# Minibinder variants against a YkgJ family protein

The target was a bacterial YkgJ family cysteine cluster protein.

Target sequence: MEIDDLYAMIPRVPCPPGCITCCENFGVPSRTPVEDERIKAYLKEKGMSVKEATGTRCPYVTERGCSIYPVRPFICRLYGTSPNYMCIENYRPERLLSLEEEEELLHLYYLHFSEERR

Starting binder sequence: GFERMIINLLGKTFLAVLDKDYEDEYNEYFKFIVKDLDTGEEYESYVLKEYNGAFSVDFEIRLFLLEKLQ

Backbone model:
Amino acid sequence: MEIDDLYAMIPRVPCPPGCITCCENFGVPSRTPVEDERIKAYLKEKGMSVKEATGTRCPYVTERGCSIYPVRPFICRLYGTSPNYMCIENYRPERLLSLEEEEELLHLYYLHFSEERR
Amino acid sequence: GFERMIINLLGKTFLAVLDKDYEDEYNEYFKFIVKDLDTGEEYESYVLKEYNGAFSVDFEIRLFLLEKLQ
Repeated sequence: MEIDDLYAMIPRVPCPPGCITCCENFGVPSRTPVEDERIKAYLKEKGMSVKEATGTRCPYVTERGCSIYPVRPFICRLYGTSPNYMCIENYRPERLLSLEEEEELLHLYYLHFSEERR
Repeated sequence: GFERMIINLLGKTFLAVLDKDYEDEYNEYFKFIVKDLDTGEEYESYVLKEYNGAFSVDFEIRLFLLEKLQ
């Protein structure tokens, strides 16, 4: 299973332009080595540096949204889509994932990608 | 202070107790102790504050439990 196959299983949350509420609370998001390498490659391609969190605000958030949006990790994609990860601003996909679907996604993420999380 | 949360995962229920202010000589952590309410088994783990905001602690607890339940 490729990581993009897993990402494709997650419905899209219709976040309004400029909403950064969840990004203010993640710090640097939890990610697997595969995801971390994807982010580093993307940053290098864009001429951007790897950043570190100094608090709860994600260092990649900007006034225009997430600066690493195409390569954002699994938790950033899952947030807002499922019963344990509802958007605190109440933006919702057309269909929320069921609890069973959420647990399956977590299991697939762990099983296939969680050698050592960072 | 300590926070308590109920975690439902894979048909099981856990009580998690979170210490948001745990630190040792080297690092600061979110420390959590999770009790399986069916068996009484307890697990202890830590999430480095350097790499994780408070909002992601629930996610990290669930991933930790998936590892333990394998």

All structures and binding effects here are model predictions, and experiments might show otherwise.

Step 1. Ala54Thr, Phe59Ala and Glu67Ile together were predicted to be unfavorable for binding. In the binder's helix, Phe59 had sat against target Ser30, Phe74, Ile75, Leu106 and Tyr109, and Glu67 against target Tyr110, while Ala54 had no lasting contact. The variant could not be placed reliably. Removing a ring from that mostly hydrophobic pocket was the likeliest cause, though it was not tested alone. The starting design remained the template for further mutations.

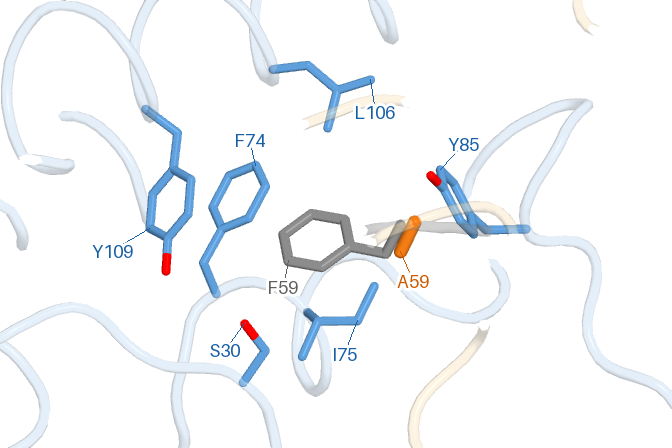
Phe59Ala laid onto the earlier pose near target Phe74, Ile75 and Tyr109, with the old side chain gray, the new one orange and target residues blue. Only one of the repeated predictions is pictured each time, with dashes for its possible hydrogen bonds; the discussion ignores those that don't recur across predictions.

Step 2. Variant Tyr51Trp/Phe59Ala/Leu63Ile, modelled against the target, showed a loss in affinity. Binder Tyr51 had only grazed target Val28, whereas Leu63 had rested on target Tyr109, Tyr110 and Arg117. Again no dependable pose emerged, and the template was kept. Phe59Ala, shared with step 1, was the common suspect.

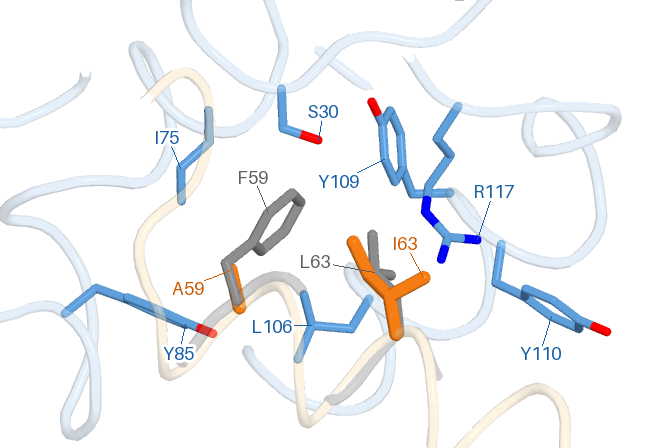
Phe59Ala and Leu63Ile laid onto the earlier pose, with target Ile75, Leu106, Tyr109 and Tyr110.

Step 3. Binding-wise, the Glu50Tyr variant was predicted to be improved. The loop glutamate had made no steady contact, but tyrosine lay against target Val28 and formed a backbone-to-backbone hydrogen bond with it. Binder Tyr51 also reached target Pro29 and Ser30, and Ala54 gained a backbone bond to target Asn25, suggesting that the whole loop was better seated. This became the template.

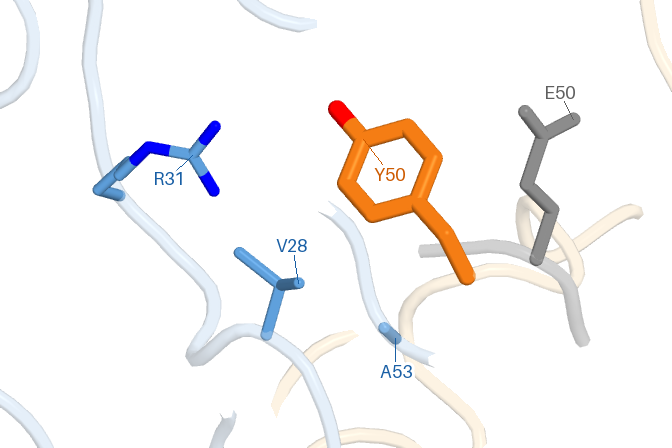
Glu50Tyr with target Val28, Arg31 and Ala53.

Step 4. Glu67Trp left predicted affinity for the target as it was. Both side chains leaned on target Tyr110, so the large indole found no new partner, and binder Ser56 lost its packing against target Phe26. The mutation was not kept.

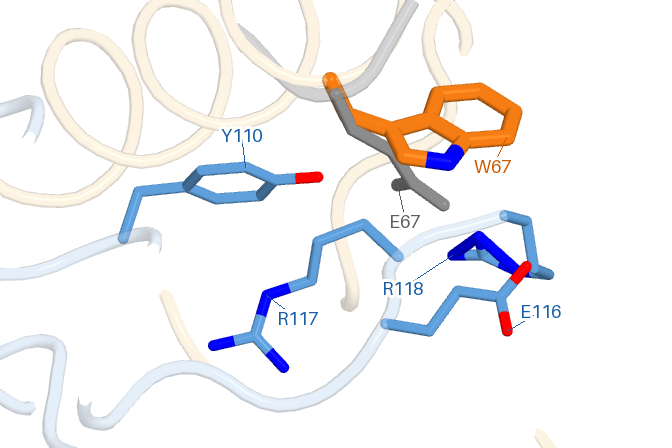
Glu67Trp near target Tyr110 and Arg117.

Step 5. Leu9Phe with Phe55Ile appeared beneficial to modelled binding. On the binder's first strand, Phe9 kept leucine's contact with target Glu103 and added Leu106. In the helix, Ile55 retained target Phe26 and Tyr79 and gained Ile75, while giving up Cys22 and Asn25. Either new hydrophobic contact could have helped. Both mutations entered the template.

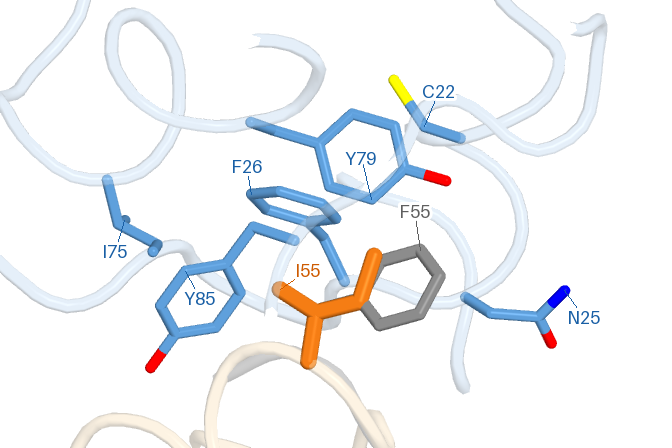
Phe55Ile among target Phe26, Ile75, Tyr79 and Tyr85.

Step 6. After Tyr50Glu, Gly53Thr and Ser56Gly, computed affinity was about the same. Glu50 traded target Val28 for a salt bridge to Arg31, and Thr53 met target Asn25, Phe26 and Thr56. However, Gly56 lost serine's hydrogen bond to the target Phe26 backbone, and binder Ala54 lost its bond to target Asn25. Gains and losses may have cancelled, and the template stood.

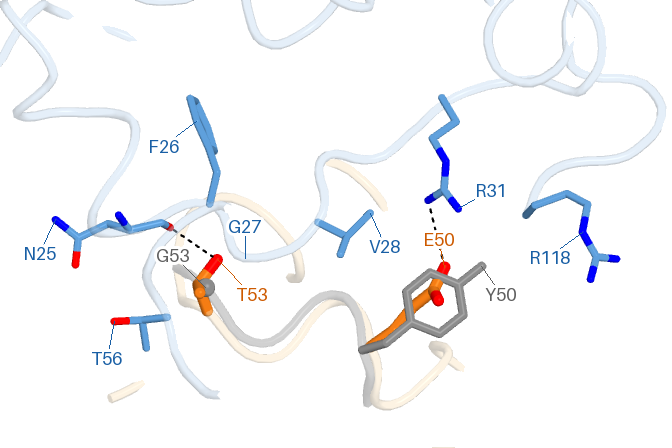
Gly53Thr and Tyr50Glu with target Asn25, Phe26, Val28 and Arg31.

Step 7. Asn52Tyr with Leu66Val was neutral for predicted binding. Asn52 had only brushed the target, whereas Tyr52 rested on target Ser30. The shorter Val66 kept target Tyr110 but exchanged Leu106 for His107. The two effects could not be separated, and neither mutation was carried forward.

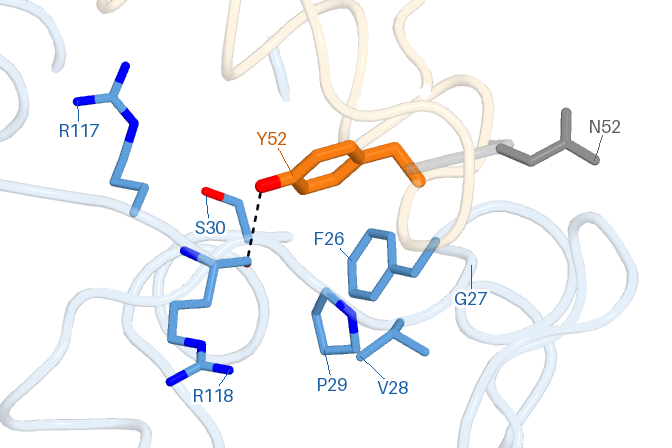
Asn52Tyr beside target Gly27, Val28, Pro29 and Ser30.

Step 8. Variant Ala54His, modelled against the target, showed essentially no change in affinity. Both residues bonded to target Asn25 through the backbone, which needs no particular side chain. A new hydrogen bond from binder Asn52 to target Gly55 brought no evident benefit, and alanine stayed.

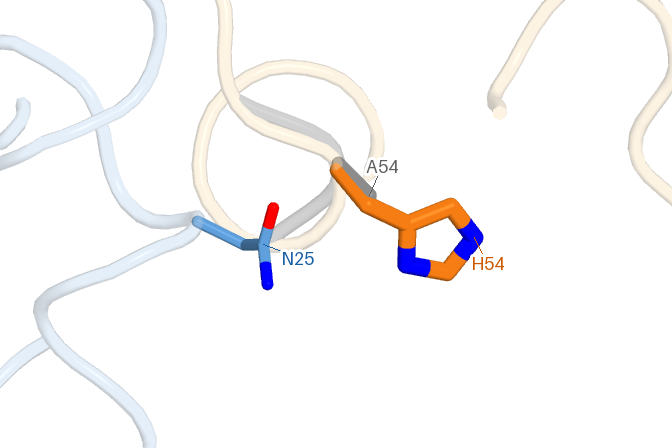
Ala54His beside target Asn25.

Step 9. In predicted binding, the Glu60Trp variant was impaired. The helix glutamate had formed a hydrogen bond with target Ser30 and a salt bridge with target Arg117. Tryptophan merely lay against that arginine, so bulk apparently could not replace the carboxylate's polar interactions. The template kept Glu60.

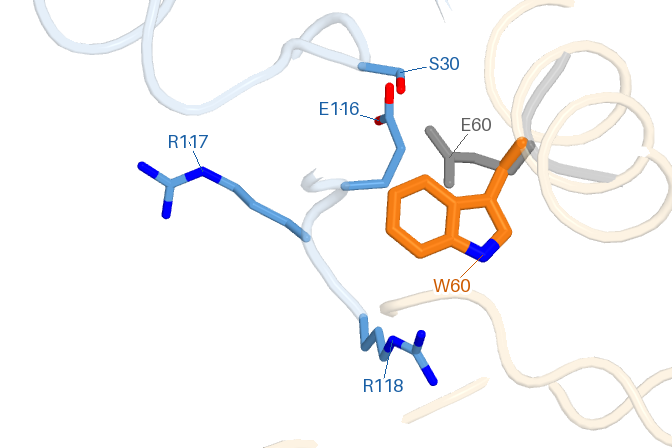
Glu60Trp with target Ser30 and Arg117.

Step 10. Ile55Val, Arg62Pro and Leu63Ile together greatly weakened predicted affinity. All three sites lay in the helix: Ile55 had touched target Phe26, Ile75 and Tyr79; Arg62, target Asn84, Tyr85 and Leu106; and Leu63, target Tyr109 and Arg117. The variant had no trustworthy pose and was dropped. Proline, lacking a backbone amide hydrogen, may have disrupted the helix, although the other mutations could have contributed.

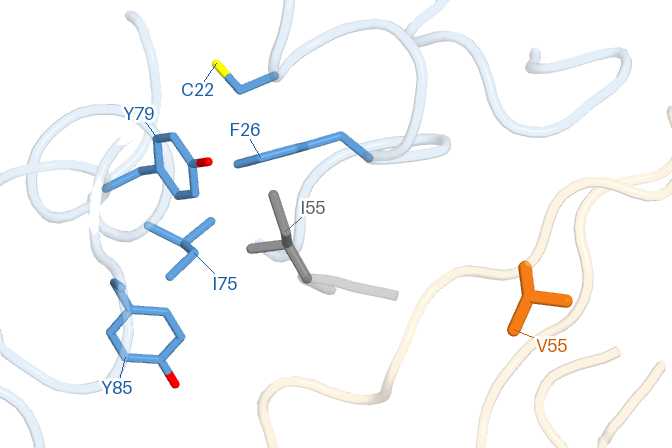
Ile55Val laid onto the earlier pose, near target Phe26, Ile75 and Tyr79.

Step 11. Ser45Ile, Tyr50Glu and Ser56Thr together appeared beneficial to computed binding. Strand position 45 made no steady contact before or after. Glu50 held target Val28 through packing and a backbone bond, so neither required tyrosine. Binder Thr56 kept serine's bond to the target Phe26 backbone and, one methyl larger, also touched target Ser30. Binder Tyr51 gained target Val28, and Asn52 gained target Gly55 and Thr56. A closer-fitting loop plausibly outweighed contacts lost at binder Ala54 and Ile55. All three mutations joined the template.

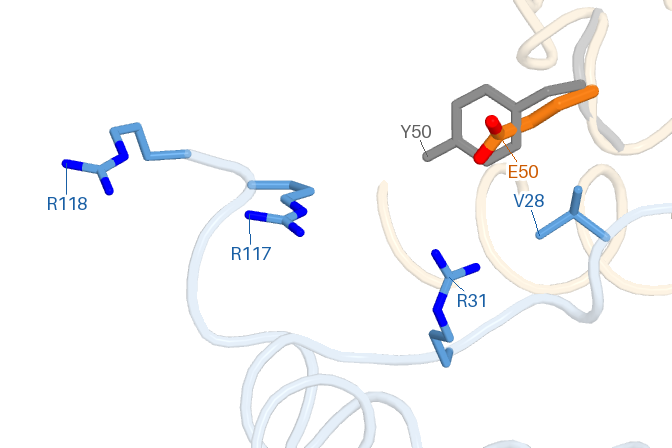
Tyr50Glu with target Val28 and Arg31.

Step 12. After Gly53Thr, expected affinity was about the same. Where glycine had skimmed the surface, threonine pressed against target Asn25, Phe26 and Thr56 and bonded to the Phe26 backbone. Losses elsewhere, including the backbone bond from binder Glu50 to target Val28, may have offset this. The template kept glycine.

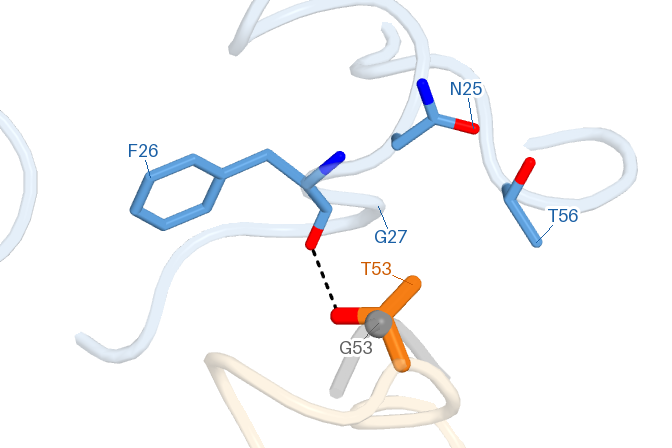
Gly53Thr among target Asn25, Phe26, Gly27 and Thr56.

Step 13. Tyr51Glu was predicted to be unfavorable for binding. The ring had spanned target Val28, Pro29 and Ser30, of which glutamate kept only Ser30. Binder Glu50 and Glu51 both gained salt bridges to target Arg31, but these apparently did not repay the lost ring packing. Tyr51 was retained.

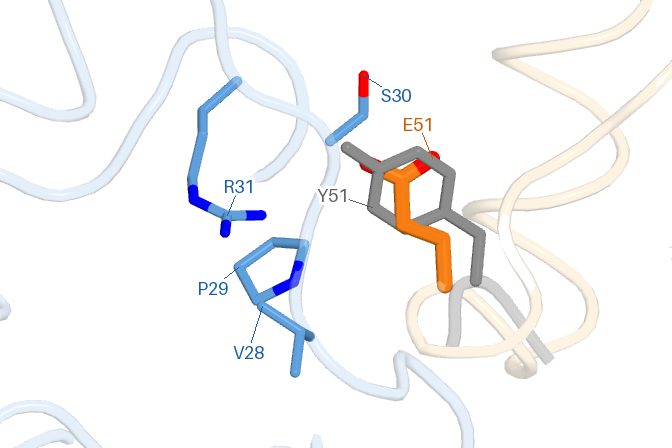
Tyr51Glu along target Val28, Pro29, Ser30 and Arg31.

Step 14. Variant Asp58Glu/Glu60Ile/Leu63Phe, modelled against the target, showed a loss in affinity. The longer Glu58 lost aspartate's hydrogen bond to target Tyr85, and Ile60 touched target Ser30 without bonding to it. Phe63 extended from target Tyr109 to Tyr110 and Ser114, while binder Glu50 let go of target Val28. The missing hydrogen bonds probably outweighed the added packing. The template was unchanged.

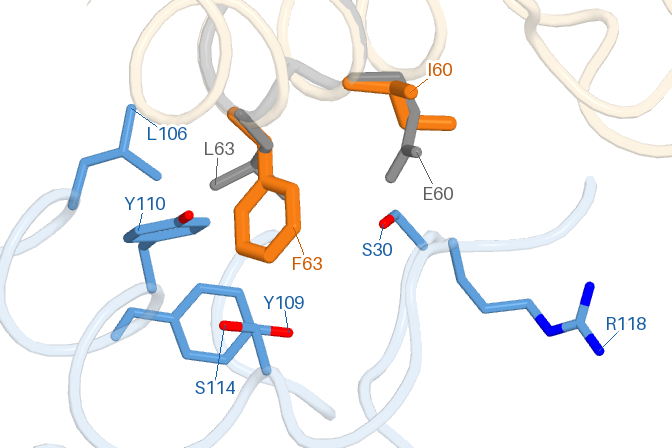
Leu63Phe and Glu60Ile with target Ser30, Tyr109, Tyr110 and Ser114.

Step 15. Binding-wise, the Leu66Val variant was predicted to be impaired. As in step 7, valine kept target Tyr110 and swapped Leu106 for His107, and a new bond from binder Gln70 to that histidine did not compensate. Leucine's reach and greater helix propensity may suit this site, with the cost masked earlier by Asn52Tyr or the different template. Leu66 stayed.

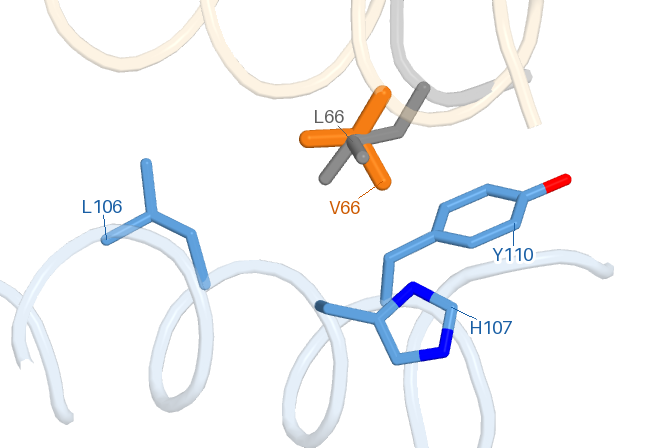
Leu66Val with target Leu106, His107 and Tyr110.

Step 16. Glu60Gly with Leu63Phe sharply weakened computed affinity. Phe63 made the same contacts as in step 14, but Gly60 lost target Ser30 entirely, and binder Arg62 came away from target Leu106. The missing hydrogen bond and glycine's tendency to loosen helices were plausible causes, though a cost from Phe63 could not be excluded. Neither mutation was kept.

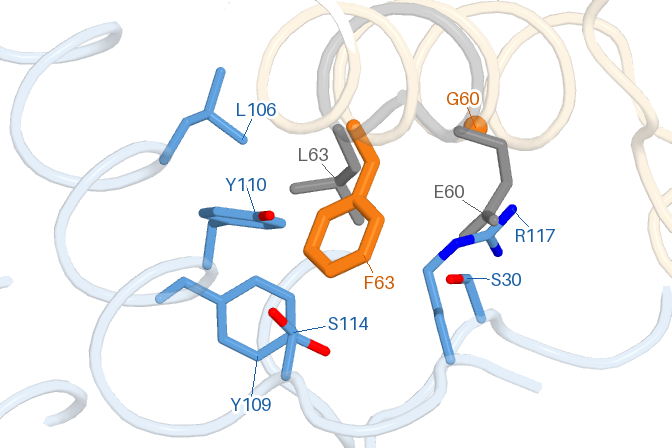
Leu63Phe and Glu60Gly with target Ser30, Leu106, Tyr109 and Tyr110.

Step 17. Phe59Trp appeared strongly detrimental to predicted binding. Tryptophan kept target Phe74, Ile75, Leu106 and Tyr109, lost Ser30, and added Leu78 and Tyr85. The contacts alone did not explain so large a drop, but the bigger ring may have fitted the pocket poorly. The template kept Phe59.

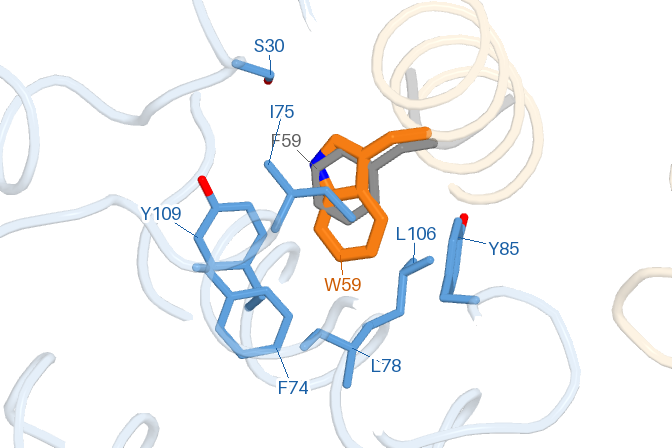
Phe59Trp among target Phe74, Ile75, Leu78, Tyr85, Leu106 and Tyr109.

The best design was the template from step 11, predicted to bind far better than the start and with a confidently modelled interface. It carried Leu9Phe, Ser45Ile, Phe55Ile and Ser56Thr, with position 50 back at glutamate.

Final binder sequence: GFERMIINFLGKTFLAVLDKDYEDEYNEYFKFIVKDLDTGEEYEIYVLKEYNGAITVDFEIRLFLLEKLQ

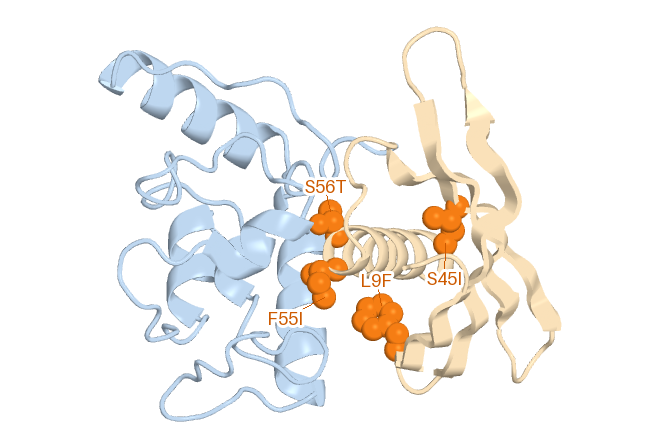
The final complex, with the target pale blue, the binder pale orange and side chains that differ from the start as orange spheres.

The predictions favored a binder helix that set Phe59 into the pocket of target Phe74, Ile75, Leu106 and Tyr109. Aliphatic residues flanked it: Ile55 on target Phe26, Tyr79 and Tyr85, Leu63 on target Tyr109, and Leu66 on target Leu106 and Tyr110. Binder Phe9 and Arg62 also covered target Leu106. Polar side chains supplied hydrogen bonds, from Glu60 to target Ser30, Asp58 to target Tyr85, and Thr56 to the target Phe26 backbone. The preceding binder loop did best lying along target Val28 to Ser30, with a backbone bond at position 50 and an aromatic ring at 51. Single mutations supported Tyr51, Phe59, Glu60 and Leu66 most directly.

The predictions argued against enlarging binder Phe59, removing the Glu60 carboxylate, shortening Leu66 or trading Tyr51 for an acid. On the weaker evidence of combined mutations, they also disfavored alanine at 59 and proline or glycine within the helix. Extra bulk at binder positions 53, 54 and 67 offered no predicted gain.